A flat, mixed surface poses a familiar problem in recognition: greasy patches reward close packing, while the charged and polar groups between them need partners of their own. The target here is a DUF971 domain-containing protein from Paraburkholderia, and the binder is an antibody Fv. Structures and outcomes alike are computed, so every statement about binding is a model's prediction and not a laboratory result.

Target sequence: MNTPLEVRNAPDALSLVWPSGETQRFAHADLRRACPCAACRSARLGGNTLEIAEAIRVREIAPMGYGVQLVFSDGHDRGIFPWRWFEQFDARR

Starting Fv, heavy chain (HC) and light chain (LC): VH: EVQLVESGGGLVQPGGSLRLSCAASEFTIEDEFMSWVRQAPGKGLEWVSVIFYDDYTAYADSVKGRFTISRDSSKNTLYLQMNSLRAEDTAVYYCARLELYGRFAYWGQGTLVTVSS VL: DIQMTQPPSPLFASVGDRVTITCRASQSIGKYLAWYQQKPGKAPKLLIYKASTLQSGVPSRFSGSGSETEFTLTISSLQPDDFATYYCQQTYLKPWTFGQGTKVEIK

Modelled complex:
């Protein structure tokens, strides 16, 4: 499993730089909509729609060694994103 | 209110196997990150393994290839399968729930594993 | 791996003392450090996370400070219940690592 060399919080996106030299960018709202925490996952599996403001921002990036915790401007702080989550997300694009 | 209860420890010979269990109550184990941490007698704490969302797992180098973390949602139970046991695996094994900001706020009471001829 | 170093054990103290326990990381870990208390025969108990945030239910005489590589756990007025071993843990990089512990013993 790869660990990014850098995780940057830009005004419009979260950016990851990988050891391969590849760079990923994620809009903040996309990360919030895809949050893998238990509550968010249950809402998606139950067919419930999460209402996310367009202006949502990642307010804090907390390293976890095996991934990151993202704290969002709506107060949502329960999302722990393993590094593999980011790798697998790109494979679908 | 959250409870974690380990079991399955005991005396085993080098090269042997054991499976540890950690029964969880007051929360759904598959919704959380769960970890094993061990402590050799008279020594400090050593992280062993973690299971994340979608059963993504990681291991300390000292146990990689020999130990397997898993869970059974129907029994709300975390497991540690330990194979090819060595004397240096002798320890109290704790299960713990990983919380936000990388902290372990909930621990079981521990179960002792002794690896001896 | 990030090595976490704590001062030699034991640290002798009396009830009422201000006790300071240090922890040094072998490289910068930001604020991503936790402190645990452990008594013989018991599981560790979380005291502090994010270097300075007090865990719910932990007495206010416990406090944490520091960042990057140097961290301190302070007990403002030692109580009989505080004689125990204290561990720091970094959560910044894999693998997660603990200090070797600092035992606080009665003087």

Residues are numbered sequentially along each chain, not by an antibody numbering scheme. The target site combines Tyr66, Met64, Pro63, Pro82 and Ile80 with the charged residues Arg41, Arg78, Arg84 and Glu60. In the starting model, HC Phe52 lies against target Tyr66 and Pro82, HC Tyr53 and Tyr56 extend along the strand and helix around Pro36, Pro82 and Arg84, and HC Tyr101 reaches Ala62 and Gln69. The light chain covers Pro63, Met64, Gly65 and Tyr66, chiefly through Tyr32, Tyr92, Lys94 and Trp96. Each candidate below is compared with the running best, which at first is this starting Fv.

The first candidate combines HC Tyr101→Arg + LC Leu93→Tyr, in CDR-H3 and CDR-L3. It is predicted to be severely damaging, and the running best stands. Tyr101 lies against target Ala62 and Gln69 and its backbone hydrogen-bonds to Gln69; Leu93 only grazes Gly65. The variant has no reliably modelled interface. A likely reason is that charged Arg suits the nonpolar surface of Ala62 poorly, though the two substitutions are not separated.

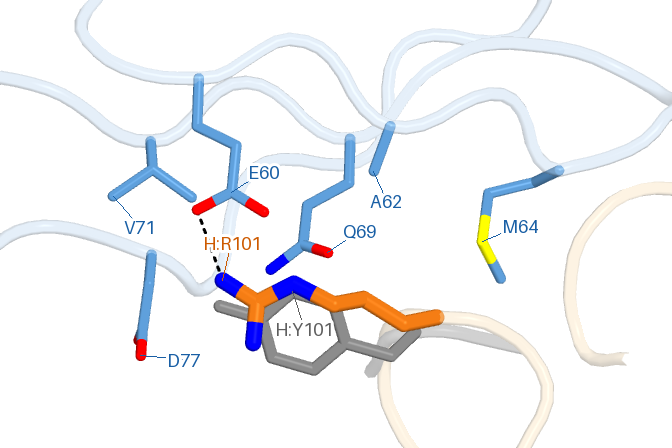
HC Tyr101→Arg near target Glu60, Ala62, Gln69 and Asp77, with the old side chain gray, the new one orange and the target blue. Only one of the repeated predictions is pictured each time, with dashes for its possible hydrogen bonds; the discussion ignores those that don't recur across predictions.

The next candidate carries HC Phe52→Leu + HC Gly102→Met + LC Thr91→Pro + LC Leu93→Tyr. It ranks far lower than the running best, which is unchanged. Phe52, in CDR-H2, covers target Tyr66 and Pro82, while the other three original residues make only light contact around Pro63, Met64 and Gly65. The model gives no dependable placement for the variant. The rigid Pro and the bulkier Met and Tyr may disturb a closely fitted region, but no single change can be blamed.

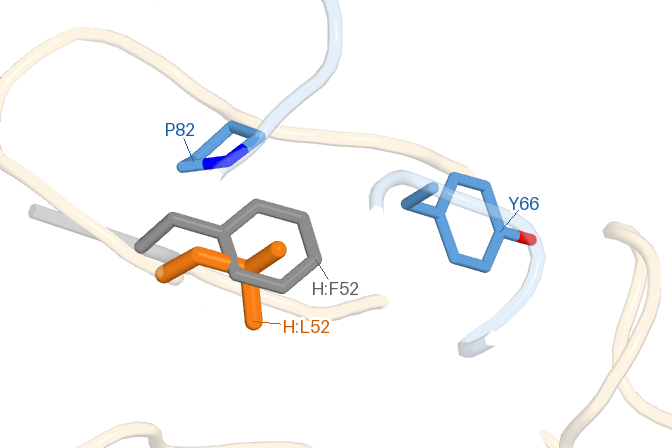
HC Phe52→Leu beside target Tyr66 and Pro82, with the variant laid onto the earlier design's pose.

HC Phe52→Lys + HC Tyr53→Met changes two neighbors in CDR-H2. By the model, this candidate is much less likely to bind, and it is not carried forward. Phe52 starts against target Tyr66 and Pro82, and Tyr53 against Pro36 and Pro82; neither replacement has a trustworthy modelled position. One plausible factor is the loss of two aromatic rings from a proline-rich surface.

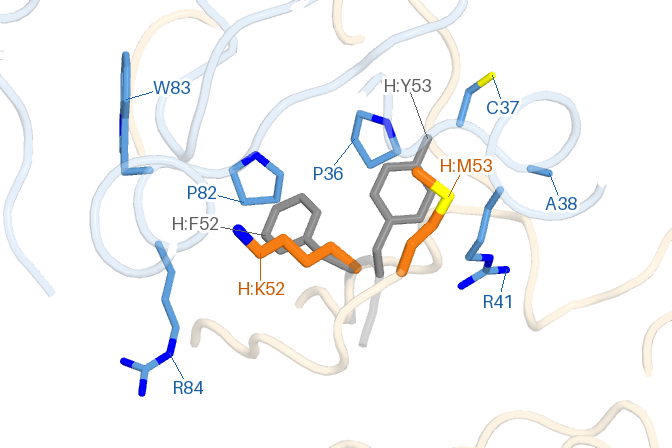
HC Phe52→Lys and HC Tyr53→Met near target Pro36, Arg41, Pro82 and Arg84, with the variant laid onto the earlier design's pose.

HC Glu32→Tyr + LC Lys94→Leu pairs a CDR-H1 change with one in CDR-L3. Predicted affinity decreases, plainly but not drastically, so the running best is kept. Position 32 has no steady target contact before or after. At LC 94, Lys touches target Tyr66, and Leu touches both Gly65 and Tyr66; HC Tyr56 also gains contact with Tyr66. These contacts do not explain the lower ranking.

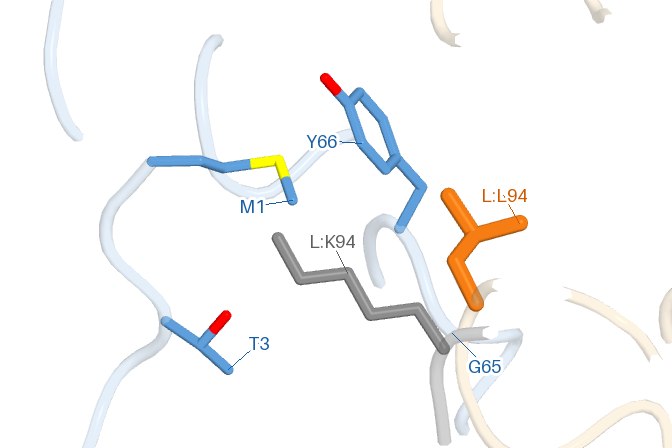
LC Lys94→Leu near target Met1, Thr3, Gly65 and Tyr66.

HC Asp31→Ile + HC Asp54→Tyr + HC Tyr56→Leu + LC Tyr92→Phe comes next. The candidate is expected to be a weaker binder than the running best, which remains in place. Ile31 still meets target Ala38, Leu56 still meets Pro82 and Arg84, and Phe92 keeps both its contact with Pro63 and its backbone-to-backbone hydrogen bond with Gly65. Position 54 has no steady partner in either model, and HC Tyr101 even gains a hydrogen bond to Glu60. The cause of the decline is not visible in the contacts.

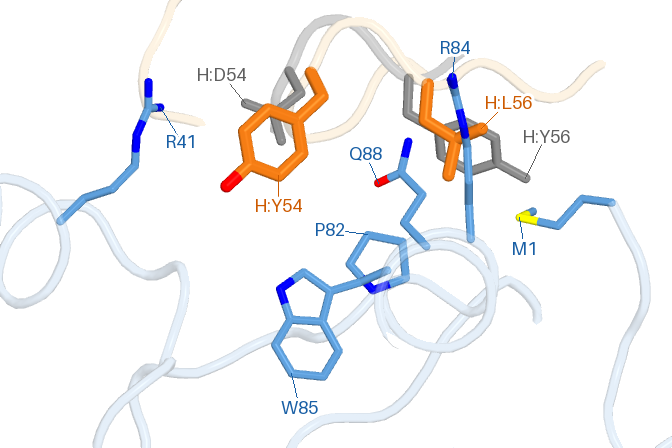
HC Asp54→Tyr and HC Tyr56→Leu near target Arg41, Pro82, Arg84 and Gln88.

In HC Ala58→Val + HC Tyr101→Leu, one substitution enlarges a small CDR-H2 residue and the other removes an aromatic one from CDR-H3. The pair is predicted to be strongly damaging, and neither change is retained. Ala58 touches target Tyr66, and Tyr101 serves Ala62 and Gln69; the variant's own contacts cannot be modelled reliably. Leu lacks the polar hydroxyl and aromatic ring of Tyr, which may matter beside this mixed surface.

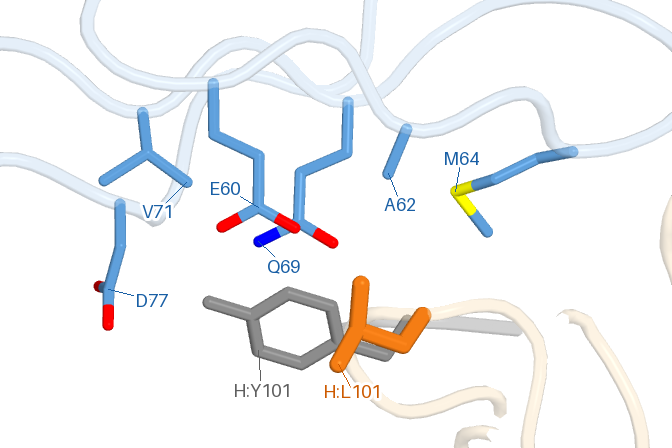
HC Tyr101→Leu near target Glu60, Ala62, Met64 and Gln69.

The following candidate joins HC Tyr53→Leu + HC Tyr56→Ile + HC Tyr101→Asn + LC Pro95→Trp. It ranks far below the running best, which does not change. Leu53 keeps target Pro36 but loses Pro82. Ile56 also leaves Pro82, though it retains Arg84 and adds Trp85 and Gln88. Asn101 makes only slight contact with Met64 and Gln69, without the former backbone hydrogen bond, and HC Leu100 loses Asp77. Trp95 gains contact with Tyr66 and a hydrogen bond from its own backbone. That gain probably does not offset the loss of three Tyr side chains.

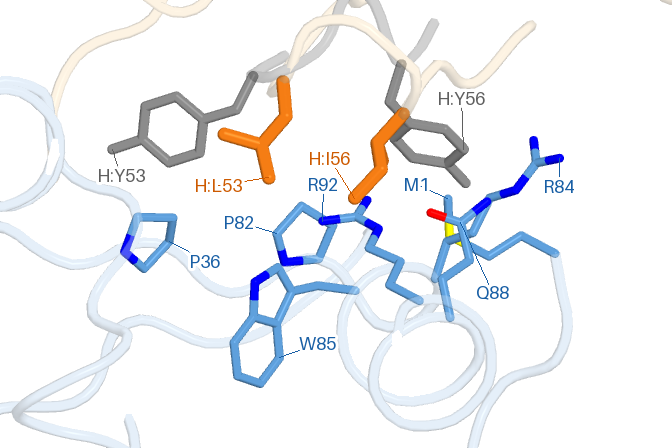
HC Tyr53→Leu and HC Tyr56→Ile near target Pro36, Pro82, Arg84 and Gln88.

HC Phe33→Asn + HC Ala58→Tyr + HC Tyr101→Leu + LC Tyr32→Ile spans both chains. By the model, it is far less likely to bind, and the running best persists. The original residues respectively address target Ile80, Tyr66, Ala62 with Gln69, and Ala62 with Pro63. No reliable new arrangement emerges. Polar Asn is an unpromising match for Ile80, but the candidate also gives up two Tyr residues, so the source of the loss stays open.

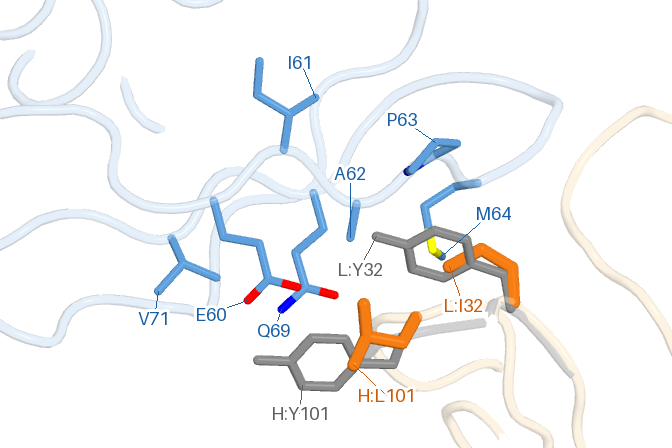
HC Tyr101→Leu and LC Tyr32→Ile near target Glu60, Ala62, Pro63 and Gln69, with the variant laid onto the earlier design's pose.

HC Gly102→Lys + LC Thr91→Ile changes two residues with only light initial contacts. Predicted affinity decreases greatly, and both substitutions are dropped. Gly102 lies near target Met64, and Thr91 near Pro63, Met64 and Gly65. The new side chains cannot be placed with confidence. Their added bulk may be hard to accommodate here, although Lys also introduces charge.

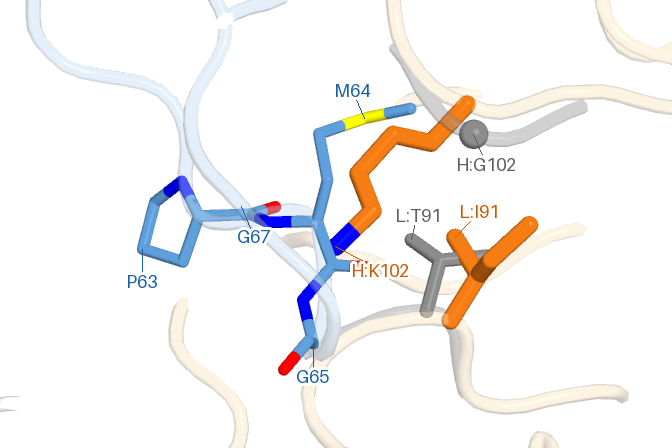
HC Gly102→Lys and LC Thr91→Ile near target Pro63, Met64 and Gly65, with the variant laid onto the earlier design's pose.

HC Phe52→Leu + HC Tyr101→Ser trims two aromatic residues. The candidate ranks lower than the running best, which is retained. Leu52 keeps target Pro82 but loses Tyr66. Ser101 preserves the backbone hydrogen bond to Gln69 but loses the side-chain contact with Ala62 and Gln69. The reduced contact area offers a reasonable explanation, and the surviving backbone bond is evidently not enough to maintain the predicted ranking.

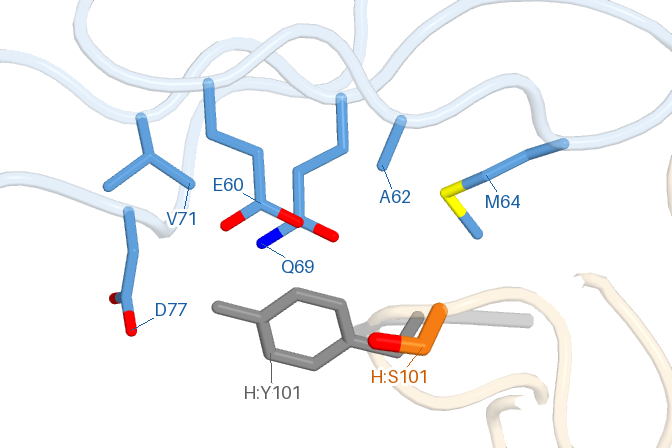
HC Tyr101→Ser near target Glu60, Ala62, Met64 and Gln69.

HC Glu30→Asp + LC Tyr32→Glu follows, in CDR-H1 and CDR-L1. It is predicted to be severely damaging, so the running best is unchanged. Glu30 comes only lightly near target Arg41, whereas LC Tyr32 covers Ala62 and Pro63. The variant's interface is not confidently resolved. Placing a negative charge at LC 32, close to Glu60 and a nonpolar patch, is a likely liability, but Asp30 may contribute too.

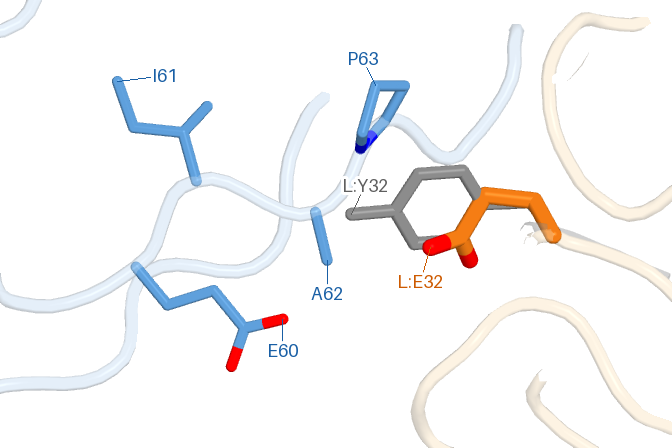
LC Tyr32→Glu near target Glu60, Ile61, Ala62 and Pro63, with the variant laid onto the earlier design's pose.

The next candidate contains HC Phe33→Val + HC Ala58→Phe + LC Thr91→Ala + LC Tyr92→His. It is predicted to be advantageous and becomes the running best, with all four substitutions carried forward. Val33 leaves only a light touch on target Ile80, but Phe58 spans Met1, Tyr66, Pro82 and Arg84. Ala91 keeps its slight contacts, and His92 adds a side-chain hydrogen bond to the Pro63 backbone. Elsewhere, HC Tyr53 bonds to the Arg78 backbone, HC Asp54 forms a salt bridge with Arg41, and the HC Thr57 backbone bonds to Arg84. The broader aromatic surface of Phe58 may help, but the gain belongs to the group.

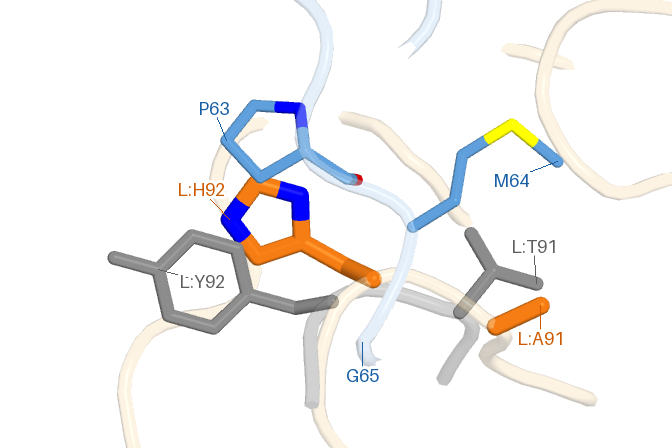
LC Thr91→Ala and LC Tyr92→His near target Pro63, Met64 and Gly65.

HC Tyr53→Trp + HC Asp54→Tyr + HC Tyr56→Arg + LC Leu93→Gln is tested on that new background. The candidate is expected to be a much weaker binder, and none of it is kept. Tyr53 meets target Pro36, Cys37 and Ile80 and bonds to the Arg78 backbone; Asp54 pairs with Arg41; Tyr56 covers Pro82, Arg84 and Trp85 and both touches and hydrogen-bonds to Gln88. The variant has no dependable modelled pose. Removing Asp while adding Arg probably worsens the charge balance against an arginine-rich surface.

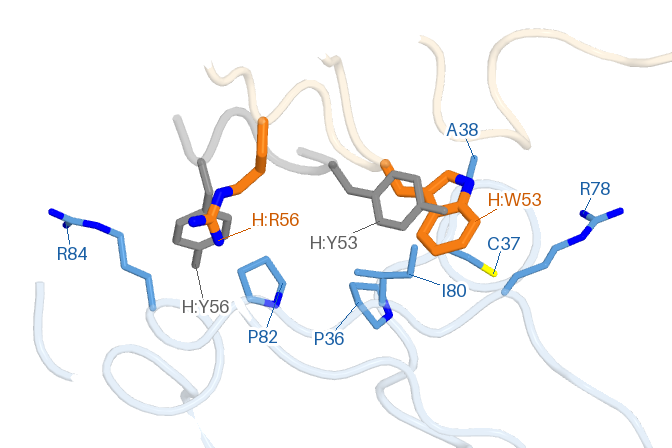
HC Tyr53→Trp and HC Tyr56→Arg near target Pro36, Arg78, Pro82 and Arg84.

HC Leu100→Gly + LC Thr53→Glu changes CDR-H3 and CDR-L2. Predicted affinity increases, and both substitutions join the running best. Leu100 had touched target Gln69, Asp77, Arg78 and Ile80; Gly100 only brushes Gln69. LC 53 has no steady target contact in either form, but the unchanged LC Lys50 gains a salt bridge with Glu60. That new charge pair may contribute, yet the model does not show which substitution, if either, produces it.

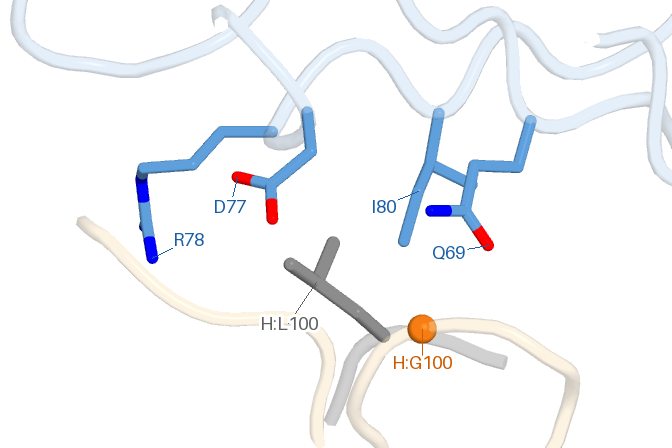
HC Leu100→Gly near target Gln69, Asp77, Arg78 and Ile80.

HC Tyr53→Trp + HC Tyr56→Ala returns to CDR-H2. The candidate ranks lower, and the running best is preserved. Trp53 keeps target Pro36 and hydrogen-bonds to the Ile80 backbone, but loses its contacts with Cys37 and Ile80 and the bond to the Arg78 backbone. Ala56 is left with a slight touch on Arg84, and HC Asp54 loses its salt bridge with Arg41. Ala is probably too small to replace the reach of Tyr56, though Trp53 may share responsibility.

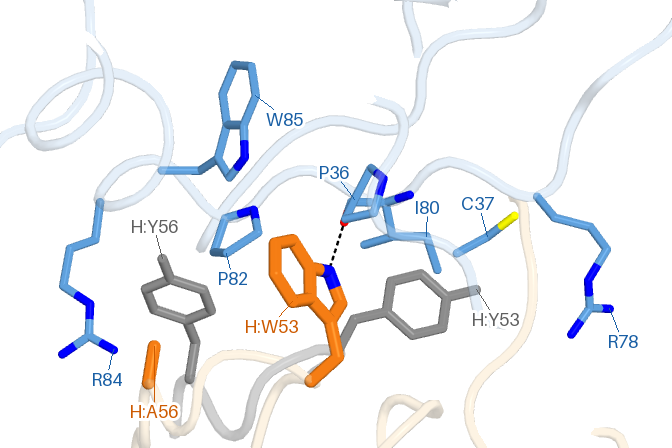
HC Tyr53→Trp and HC Tyr56→Ala near target Pro36, Arg78, Pro82 and Gly-flanking Trp85.

HC Phe52→Glu + HC Phe58→Trp + LC Tyr32→Trp + LC Lys94→Ile makes a wider change. It is predicted to be strongly damaging and is set aside. Glu52 pairs with target Arg84 and keeps Tyr66, but loses Ile80 and Pro82. Trp58 also loses Pro82, LC Trp32 loses the hydrogen bond to the Ile61 backbone, and Ile94 loses the one to Thr3. HC Trp47 no longer meets Tyr66, while HC Tyr56 loses Pro82 and its bond to Gln88. New salt bridges from HC Asp54 to Arg84 and LC Lys31 to Glu60 apparently do not compensate for these losses.

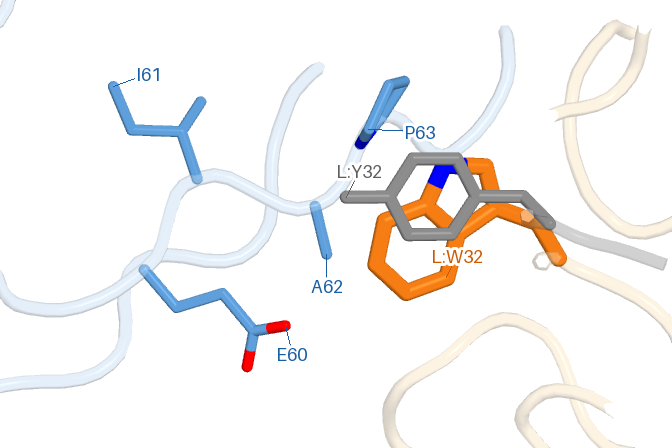
LC Tyr32→Trp near target Glu60, Ile61, Ala62 and Pro63.

HC Asp31→Tyr + HC Asp54→Gln removes two negative charges. The candidate is predicted to be tolerated, ranking about level with the running best, which is nevertheless kept without these changes. Tyr31 retains target Ala38 but loses the backbone hydrogen bond to Arg78. Gln54 exchanges the Arg41 salt bridge for light contacts with Pro36, Arg41 and Trp85. Either the lost polar contacts matter little in this model or the new side chains offset them; the pair cannot distinguish these possibilities.

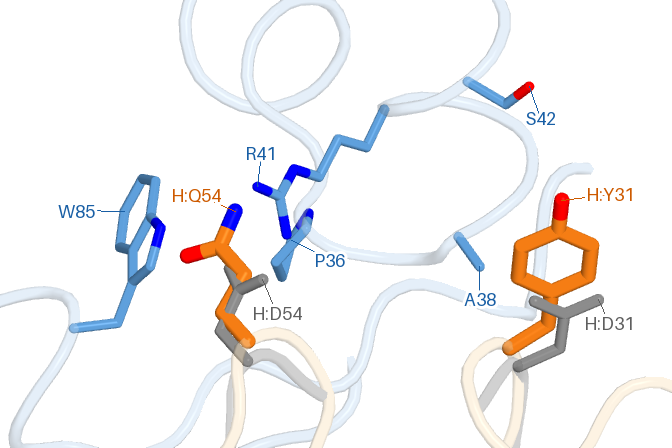
HC Asp31→Tyr and HC Asp54→Gln near target Pro36, Ala38, Arg41 and Trp85.

HC Phe52→Asn + LC Lys94→Leu again addresses the surface around target Tyr66. The candidate is more likely to bind, by the model, and becomes the running best with both substitutions retained. Asn52 gives up contact with Ile80's side chain but hydrogen-bonds to that residue's backbone and to Tyr66, while still touching Tyr66 and Pro82. Leu94 loses the hydrogen bond to Thr3 but keeps Gly65 and Tyr66. HC Val50 gains Tyr66 and LC Trp96 gains Met64, as HC Trp47 loses Tyr66. Asn's polar side chain may suit this mixed pocket, although Leu94 could also contribute.

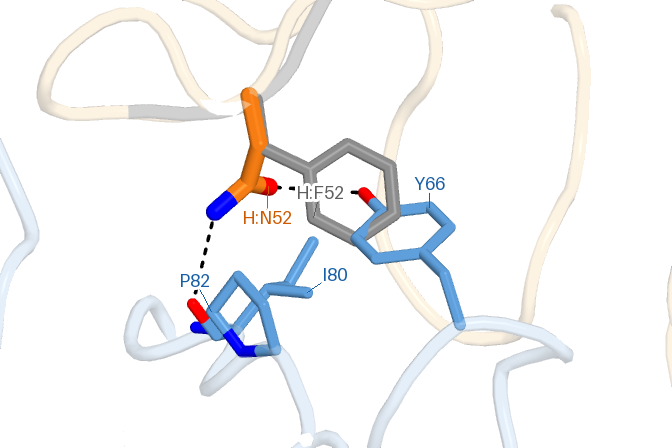
HC Phe52→Asn near target Tyr66, Ile80 and Pro82.

This last candidate is the overall best, and it is predicted to be a far stronger binder than the starting Fv. It carries HC Phe33→Val, Phe52→Asn, Ala58→Phe and Leu100→Gly, with LC Thr53→Glu, Thr91→Ala, Tyr92→His and Lys94→Leu.

Best design: VH: EVQLVESGGGLVQPGGSLRLSCAASEFTIEDEVMSWVRQAPGKGLEWVSVINYDDYTFYADSVKGRFTISRDSSKNTLYLQMNSLRAEDTAVYYCARLEGYGRFAYWGQGTLVTVSS VL: DIQMTQPPSPLFASVGDRVTITCRASQSIGKYLAWYQQKPGKAPKLLIYKASELQSGVPSRFSGSGSETEFTLTISSLQPDDFATYYCQQAHLLPWTFGQGTKVEIK

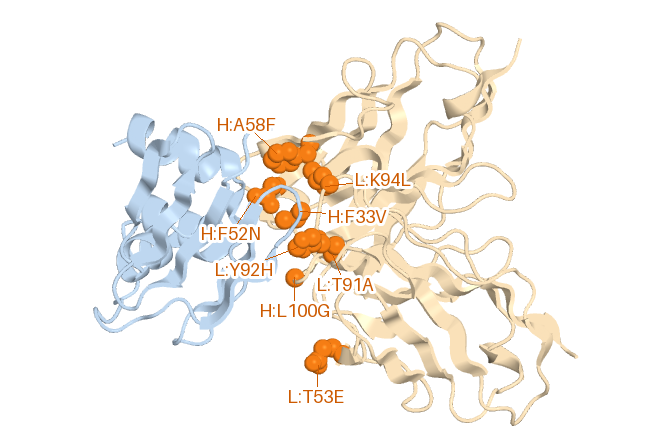
The whole final complex, with the target pale blue, the binder pale orange and the side chains that differ from the start shown as orange spheres.

What this target wants, according to the predictions, is a framework of Tyr residues supplemented by well-placed polar and charged groups. HC Tyr101 is the clearest case: Arg, Leu, Asn and Ser all appear only in lower-ranked candidates. It contacts target Ala62 and Gln69, and in the best model also hydrogen-bonds to Glu60. HC Tyr53 and Tyr56 likewise have no successful replacement among those tried, and LC Tyr32 fares poorly as Ile, Glu or Trp. Every one of these tests includes another substitution, so the preference for Tyr is consistent but not isolated.

At HC 52, the predictions favor Asn, which can hydrogen-bond while touching Tyr66 and Pro82; Leu, Lys and Glu all occur in weaker-ranked combinations. HC 58 favors Phe, which reaches Met1, Tyr66, Pro82 and Arg84, over the Val, Tyr and Trp tried in other groups. In CDR-L3, small Ala at 91 and His at 92 belong to a favorable set, while Pro or Ile at 91 and Tyr or Gln at 93 do not. Leu at LC 94 appears in both a lower-ranked and a higher-ranked candidate, so its value depends on context or on its partners.

Charge deserves equal care. In the best model, HC Glu30 and Asp54 pair with Arg41, HC Glu32 with Arg78, and LC Lys50 with Glu60. Acidic residues facing the arginines are sensible choices, but the near-neutral result with Gln54 and Tyr31 argues against treating every salt bridge as essential. The predictions advise against adding bulk at HC Gly102, trimming the key Tyr residues, or trading broad contact for a lone new charge pair. They also show that fewer contacts at one position, as with HC Gly100, need not mean a poorer design overall.